The target is an FKBP-type peptidyl-prolyl cis-trans isomerase from Tenacibaculum, one of a family of enzymes that speed rotation about the peptide bond preceding proline. The site is a hydrophobic pocket with a protruding loop beside it.

Target sequence: MRKILYLFIAVLSFSCSNNSLDPEEDIDYETINEADIQSYITENNLTPEKSETGLYYIIENEGTGNSPFYNSNVKVNYKGYFLSKEIFDERTEVDLNLSEVISGFREGVQYLKEGGNITLIIPSKLAYGDRGQFTIPPGAVIIFEVALLSIN

Starting design, a 90-residue minibinder: SELERFMERLIEEEPDPRARRIARRALRDLMREPRDEEERLRLFKRFSRDMRRYFRRRPDLREESEEFYRLLRKWQKEHIDYYLPWKDEE

Predicted complex (target, then binder):
Amino acid sequence: MRKILYLFIAVLSFSCSNNSLDPEEDIDYETINEADIQSYITENNLTPEKSETGLYYIIENEGTGNSPFYNSNVKVNYKGYFLSKEIFDERTEVDLNLSEVISGFREGVQYLKEGGNITLIIPSKLAYGDRGQFTIPPGAVIIFEVALLSIN
Amino acid sequence: SELERFMERLIEEEPDPRARRIARRALRDLMREPRDEEERLRLFKRFSRDMRRYFRRRPDLREESEEFYRLLRKWQKEHIDYYLPWKDEE
Repeated sequence: MRKILYLFIAVLSFSCSNNSLDPEEDIDYETINEADIQSYITENNLTPEKSETGLYYIIENEGTGNSPFYNSNVKVNYKGYFLSKEIFDERTEVDLNLSEVISGFREGVQYLKEGGNITLIIPSKLAYGDRGQFTIPPGAVIIFEVALLSIN
Repeated sequence: SELERFMERLIEEEPDPRARRIARRALRDLMREPRDEEERLRLFKRFSRDMRRYFRRRPDLREESEEFYRLLRKWQKEHIDYYLPWKDEE
């Protein structure tokens, strides 16, 4: 009886050492993003506000008049960059619909009135997520400086 | 282009046949002449997705991944007319 048991144990020790072939699938970007944002805030002597969604923002100039809705057509200037300060995009007088943009950008612009300016520090969960998109890598924190020129 | 040369070096130096196949397929999409702007964007999306899969299999290639994304942004700016803080539903 015991000889048969030892044989089965020895056979089981031949199991493949199959590890996950994709260790990046389980990266906790939310925790990493929070740590990186706090370091960035400290290094740059910033005092941003943090919303319930986790968006960090600094209202540079609130503006006057109306604020846009979540689906408003707006005209903006923006500069987008990473925590490294590498600029990935910069545009002036761009027309866009807020329902078509990343949720952090949509939320942040709604804090402004026409003529306002805001800096958004956006965790990847509110931007392009764990997978990224196009030229934005997985888990990337992105920063937008946005001027709301008009609500169309 | 600089991105095409980068891709050729990456493929040549890749020891894993499966990862090499992914990168070769991606390079073919990058080099394909699009019929119109819609196809150009589709091929660029597919290229970008395949390279994310490549680097997911090669997490040891951190510096190469950083250089890839810089070159990808340069290539996009030179060949794609359109940038926004938009969100792709895919």

The target's pocket is lined by Tyr78, Leu96, Val101, Phe105 and Phe144, and the binder's C-terminal loop places Pro85 there. The binder's third and fourth helices rest against the target's protruding loop, mainly at Phe134 and Thr135. All structures here are computed, and each change in binding reflects how a model scores the predicted interface, with nothing measured.

The first step, p.Ile22Leu/p.Tyr83Pro, gives a predicted gain and becomes the incumbent. Binder position 22 makes no lasting contact, and Pro83 lies against target Arg91 as the tyrosine did. Proline may stiffen the loop on its way into the pocket, though neither mutation is tested alone.

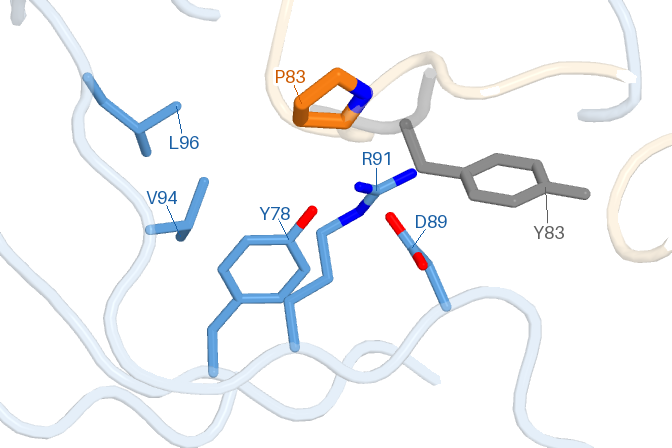
The p.Tyr83Pro mutation near target Tyr78, Arg91 and Val94, with the old side chain gray, the new one orange and target residues blue. Here and below, any dashes link polar atoms that lie close in one sampled model; the description keeps to bonds found in a majority of the models.

The variant p.Phe44Tyr/p.Arg56Gln/p.Arg73Phe is far inferior by the score, and the model cannot place it with confidence. Binder Phe44 had rested on target Phe134, while Arg56 was peripheral. Binder Arg73 had the most to lose: a salt bridge to target Glu86 and a hydrogen bond to the Thr135 backbone, neither possible for phenylalanine.

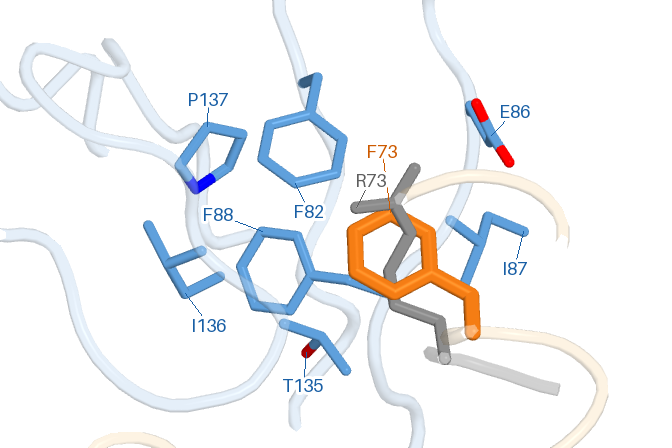
The p.Arg73Phe mutation among target Phe82, Glu86, Phe88 and Thr135.

With p.Glu64Arg/p.Glu66Arg, predicted binding is essentially unchanged, and the incumbent stays. Both charge reversals lie on the binder's fourth helix, without steady target contact before or after.

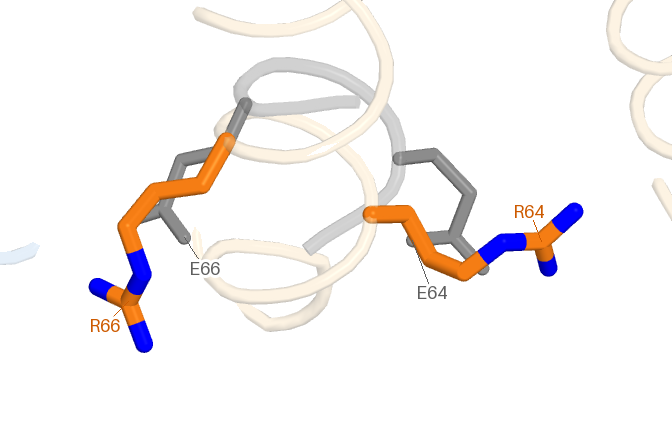
The p.Glu64Arg/p.Glu66Arg mutations, with no target residue near enough to draw.

Next, p.Gln76Phe/p.Asp88Ser/p.Glu90Met scores about level and is not kept. Binder Phe76 trades a hydrogen bond to target Thr135 for packing against Phe134. Binder Ser88 preserves a backbone hydrogen bond to target Gln133, which should depend little on the side chain, and position 90 stays clear of the target.

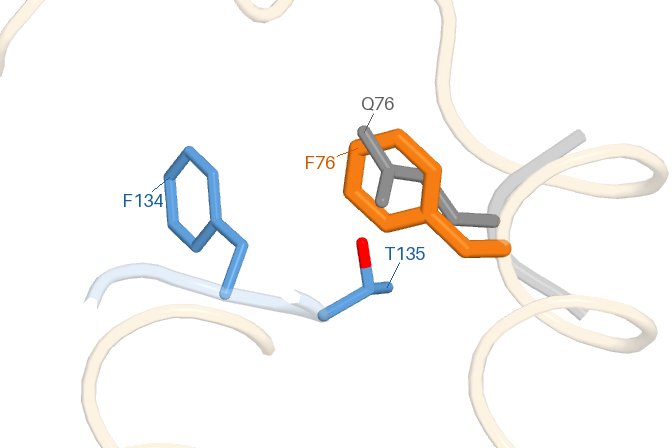
The p.Gln76Phe mutation beside target Phe134 and Thr135.

For p.Lys45Arg/p.Asp81Gly/p.Pro85Leu, the predicted loss is large. Binder Arg45 leaves target Phe134, and Gly81 gives up a salt bridge to target Arg91. Binder Leu85 still occupies the pocket but misses target Leu96, and the neighboring binder residues shed contacts, so the whole loop probably sits less well.

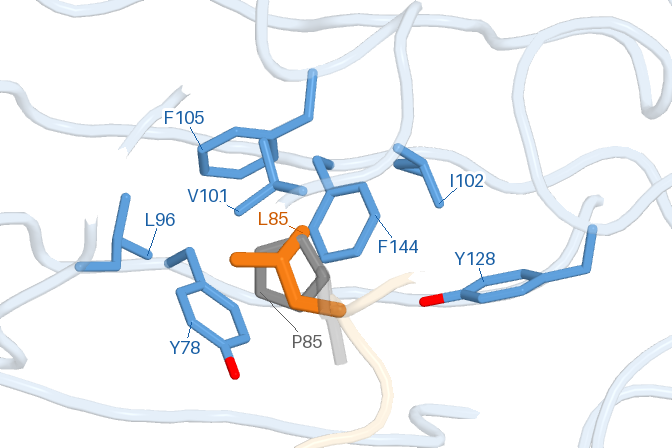
The p.Pro85Leu mutation among target Tyr78, Leu96, Val101, Phe105 and Phe144.

The step p.Leu84Pro/p.Pro85Ser/p.Trp86Arg is predicted to bind much more weakly. Small, polar Ser85 only grazes the target's pocket. Binder Pro84, which has no amide hydrogen, loses the backbone hydrogen bonds to target Tyr78 and Asp89, and binder Arg86 gives up the tryptophan's contact with target Leu96.

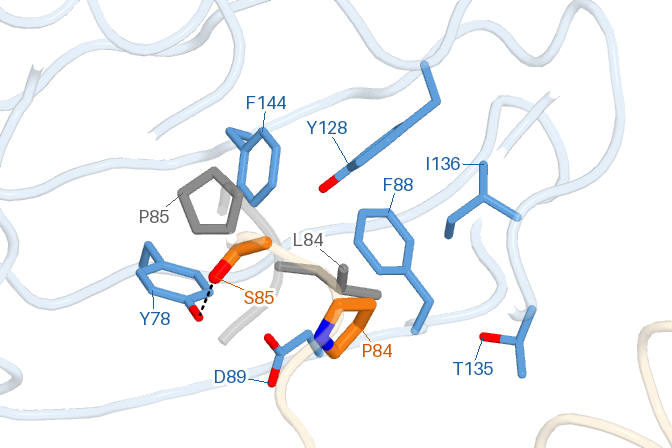
The p.Leu84Pro/p.Pro85Ser mutations near target Tyr78, Phe88, Asp89 and Tyr128.

The combination p.Lys45Arg/p.Tyr82Arg/p.Pro85Ile is predicted to diminish binding sharply. Binder Arg45 holds on to target Phe134, but Arg82 does not. Binder Ile85 touches much of the pocket yet loses the backbone hydrogen bonds to target Ile102 and Tyr128. Hydrophobicity alone seems insufficient here; proline's ring probably also sets the backbone geometry.

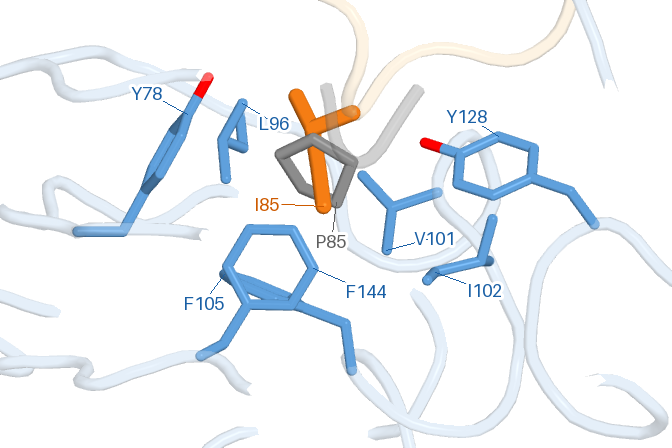
The p.Pro85Ile mutation among target Tyr78, Ile102, Phe105 and Tyr128.

The variant p.Met31Arg/p.Gln76His/p.Trp86Gly is predicted to bind more tightly and takes over as incumbent. Binder position 31 remains outside the interface, while His76 packs against target Asp89 as well as Thr135. Binder Gly86 drops the contacts with target Leu96 and Gln133 but keeps its backbone hydrogen bond to Tyr128, and binder Pro83 now reaches target Val94. Removing the bulky indole may let the loop settle, although the gain belongs to the set.

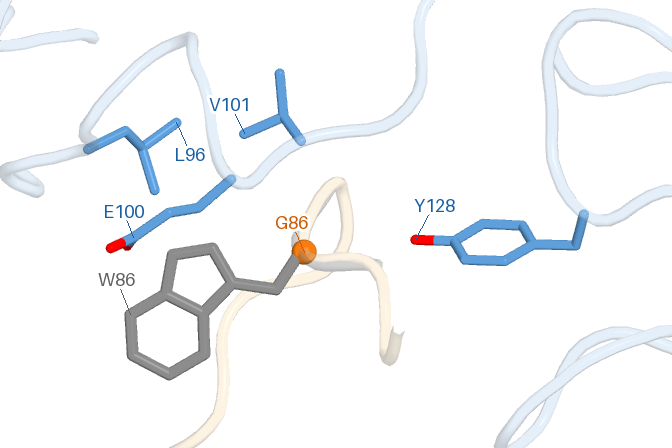
The p.Trp86Gly mutation near target Leu96, Glu100, Val101 and Tyr128.

A large predicted loss follows p.Arg52Asn/p.Arg56His/p.Arg73Phe. Binder Asn52 no longer hydrogen-bonds to the target's Phe134 backbone, and His56 loses a salt bridge to target Glu24. Binder Phe73 merely brushes target Thr135, its links to Phe82, Glu86 and Phe88 gone. The arginines' reach and hydrogen-bond donors probably secure the helices to the target.

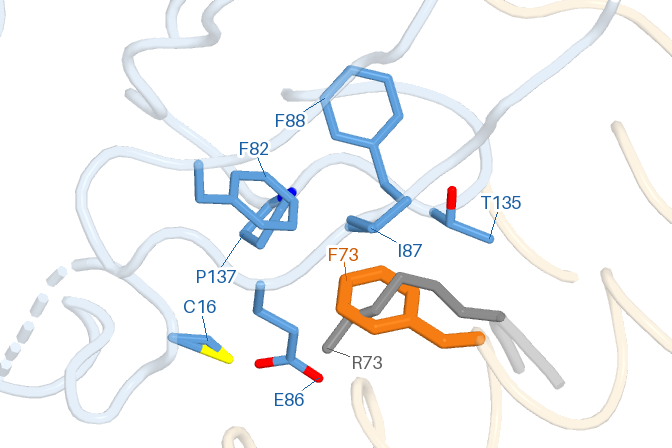
The p.Arg73Phe mutation near target Phe82, Glu86, Thr135 and Pro137.

By the score, p.Glu66Arg/p.His76Gln/p.Leu84Met is far inferior. Binder Arg66 makes no steady contact, Gln76 swaps packing on target Asp89 for its earlier hydrogen bond to Thr135, and Met84 retains all the leucine's contacts. The contacts do not explain so large a drop. Since Arg66 and Gln76 were tolerated before, the more flexible methionine is a suspect, but no more than that.

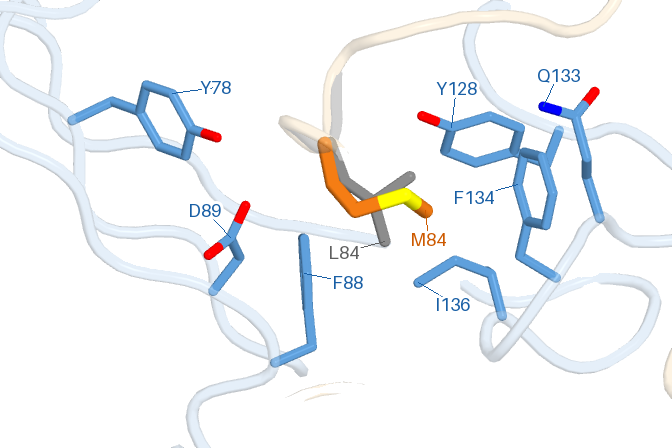
The p.Leu84Met mutation among target Tyr78, Phe88, Phe134 and Ile136.

With p.Arg52Thr/p.Leu72Val/p.Pro85Arg, the binder is predicted to bind far more weakly, and its pose shifts. Binder Arg85 loses all the pocket packing, as one might expect of a charge offered to a hydrophobic cavity. Binder Thr52 scarcely reaches the target's protruding loop, although Val72 still meets target Thr135.

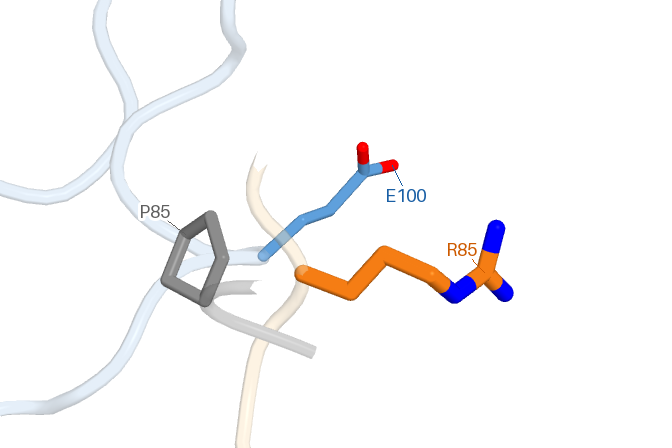
The p.Pro85Arg mutation near target Glu100, with the old binder laid onto the new pose.

The pair p.Tyr69Asn/p.Leu84Lys brings a steep predicted loss and leaves the binding mode uncertain. Binder Tyr69 had covered target Thr135 and Pro137, and Leu84 had nestled against target Phe88, Phe134 and Ile136. Both mutations put polar groups where nonpolar surface was packed, so either could be responsible.

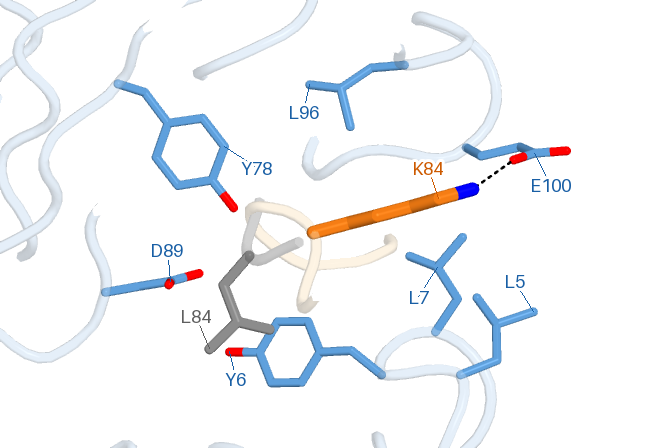
The p.Leu84Lys mutation, with target Tyr78, Asp89 and Leu96 among the residues drawn.

After p.His76Phe/p.Tyr82Arg the score hardly moves, so the incumbent stands, although the variant's pose shifts. Binder Arg82 keeps its backbone hydrogen bond to target Arg91 but leaves Phe134, which binder Phe76 now touches, perhaps in compensation. This suggests that Arg82 was not the main trouble when it came with Ile85.

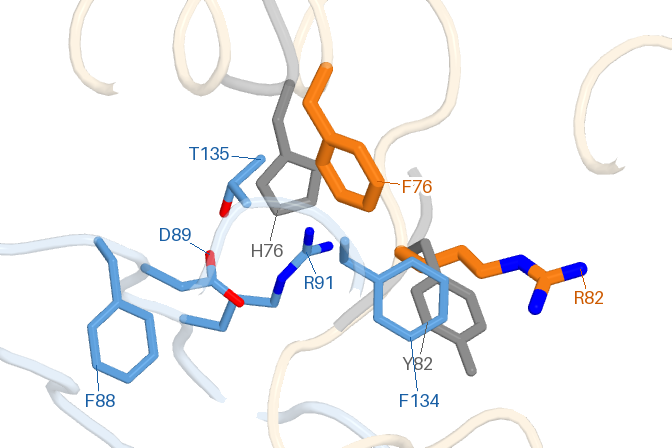
The p.His76Phe/p.Tyr82Arg mutations near target Asp89, Arg91, Phe134 and Thr135.

The step p.Arg18Glu/p.Met51Leu/p.Glu64Arg is predicted to boost binding and is carried forward. None of these binder positions contacts the target steadily, before or after. Elsewhere, binder Arg52 picks up target Pro138, and binder Arg56 gains a hydrogen bond to the target's Asp130 backbone. The effect is presumably indirect, perhaps through the seating of the third helix.

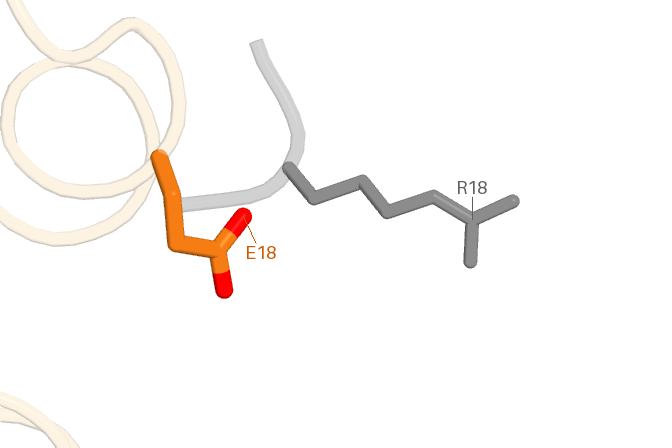
The p.Arg18Glu mutation, with no target residue within drawing distance.

For p.Tyr82Glu/p.Glu90Asp, the model predicts much weaker binding. Binder Glu82 retains the backbone hydrogen bond to target Arg91 but loses Phe134, and the shorter Asp90 slips off target Gln133. Arginine at binder position 82 also lost Phe134 without a net penalty, so the cause may be the new negative charge, the absence of a compensating Phe76, or the change at position 90.

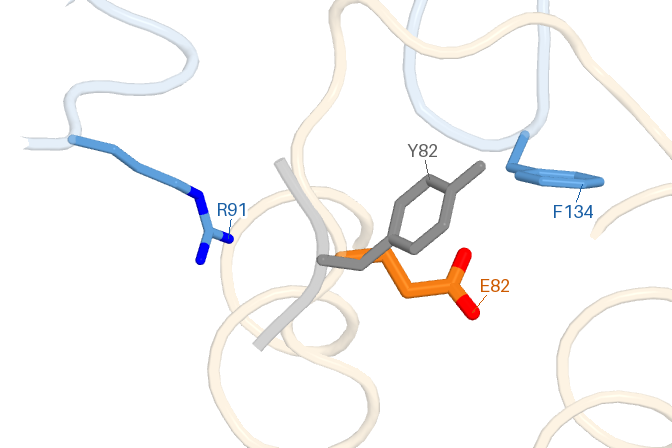
The p.Tyr82Glu mutation beside target Arg91 and Phe134.

The variant p.Arg52Leu/p.Tyr82Met/p.Pro85Ile is far inferior by the score and yields no reliable complex. Leucine cannot reproduce binder Arg52's hydrogen bonds to the backbone of target Arg131, Gly132 and Phe134. The binder also gives up the Tyr82 ring and its pocket proline, so the blame cannot be divided.

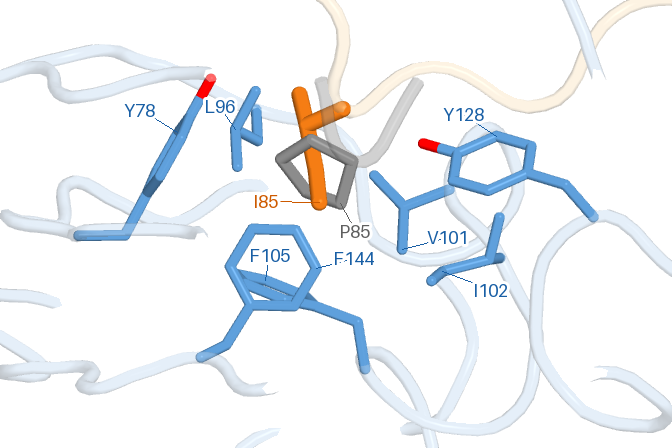
The p.Pro85Ile mutation among target Tyr78, Val101, Phe105 and Phe144.

The best design is therefore the incumbent carrying p.Arg18Glu/p.Ile22Leu/p.Met31Arg/p.Met51Leu/p.Glu64Arg/p.Gln76His/p.Tyr83Pro/p.Trp86Gly. It is predicted to bind far more tightly than the starting design, with a confidently modelled interface.

Final design: SELERFMERLIEEEPDPEARRLARRALRDLRREPRDEEERLRLFKRFSRDLRRYFRRRPDLRERSEEFYRLLRKWHKEHIDYPLPGKDEE

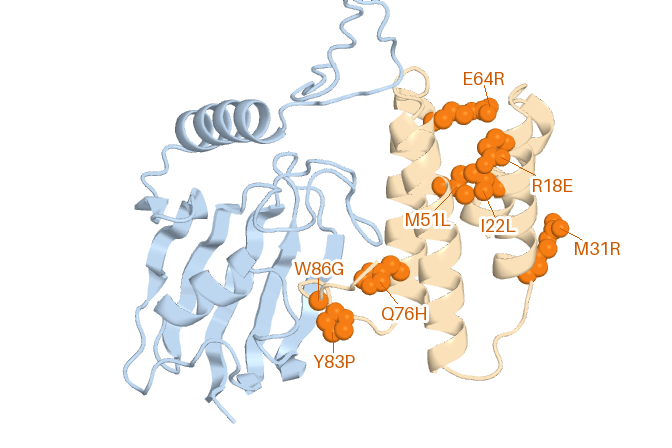
The whole final complex, with the target pale blue, the binder pale orange and side chains that differ from the start as orange spheres.

For this target, the predictions favor a binder loop reading Pro83, Leu84, Pro85, Gly86. Pro85 fills the target's pocket while the backbone there hydrogen-bonds to target Ile102 and Tyr128, and Leu84 lies against target Phe88, Phe134 and Ile136. Every variant replacing Leu84 or Pro85 scores far worse, even with another hydrophobic residue, though always alongside other mutations.

Around the target's protruding loop, the predictions favor long hydrogen-bond donors and nonpolar cover. Binder Arg52 and Arg56 engage that loop's backbone, Arg73 links it to target Glu86, and Phe44, Tyr69 and Leu72 enclose target Phe134 and Thr135. Binder Asp81 supplies an acid for target Arg91, while positions 76 and 88 appear more forgiving. The changes to avoid, on these predictions, are polar or charged side chains at binder positions 84 and 85, any substitute for the pocket proline, loss of arginine at 52 or 73, and possibly an acid at 82.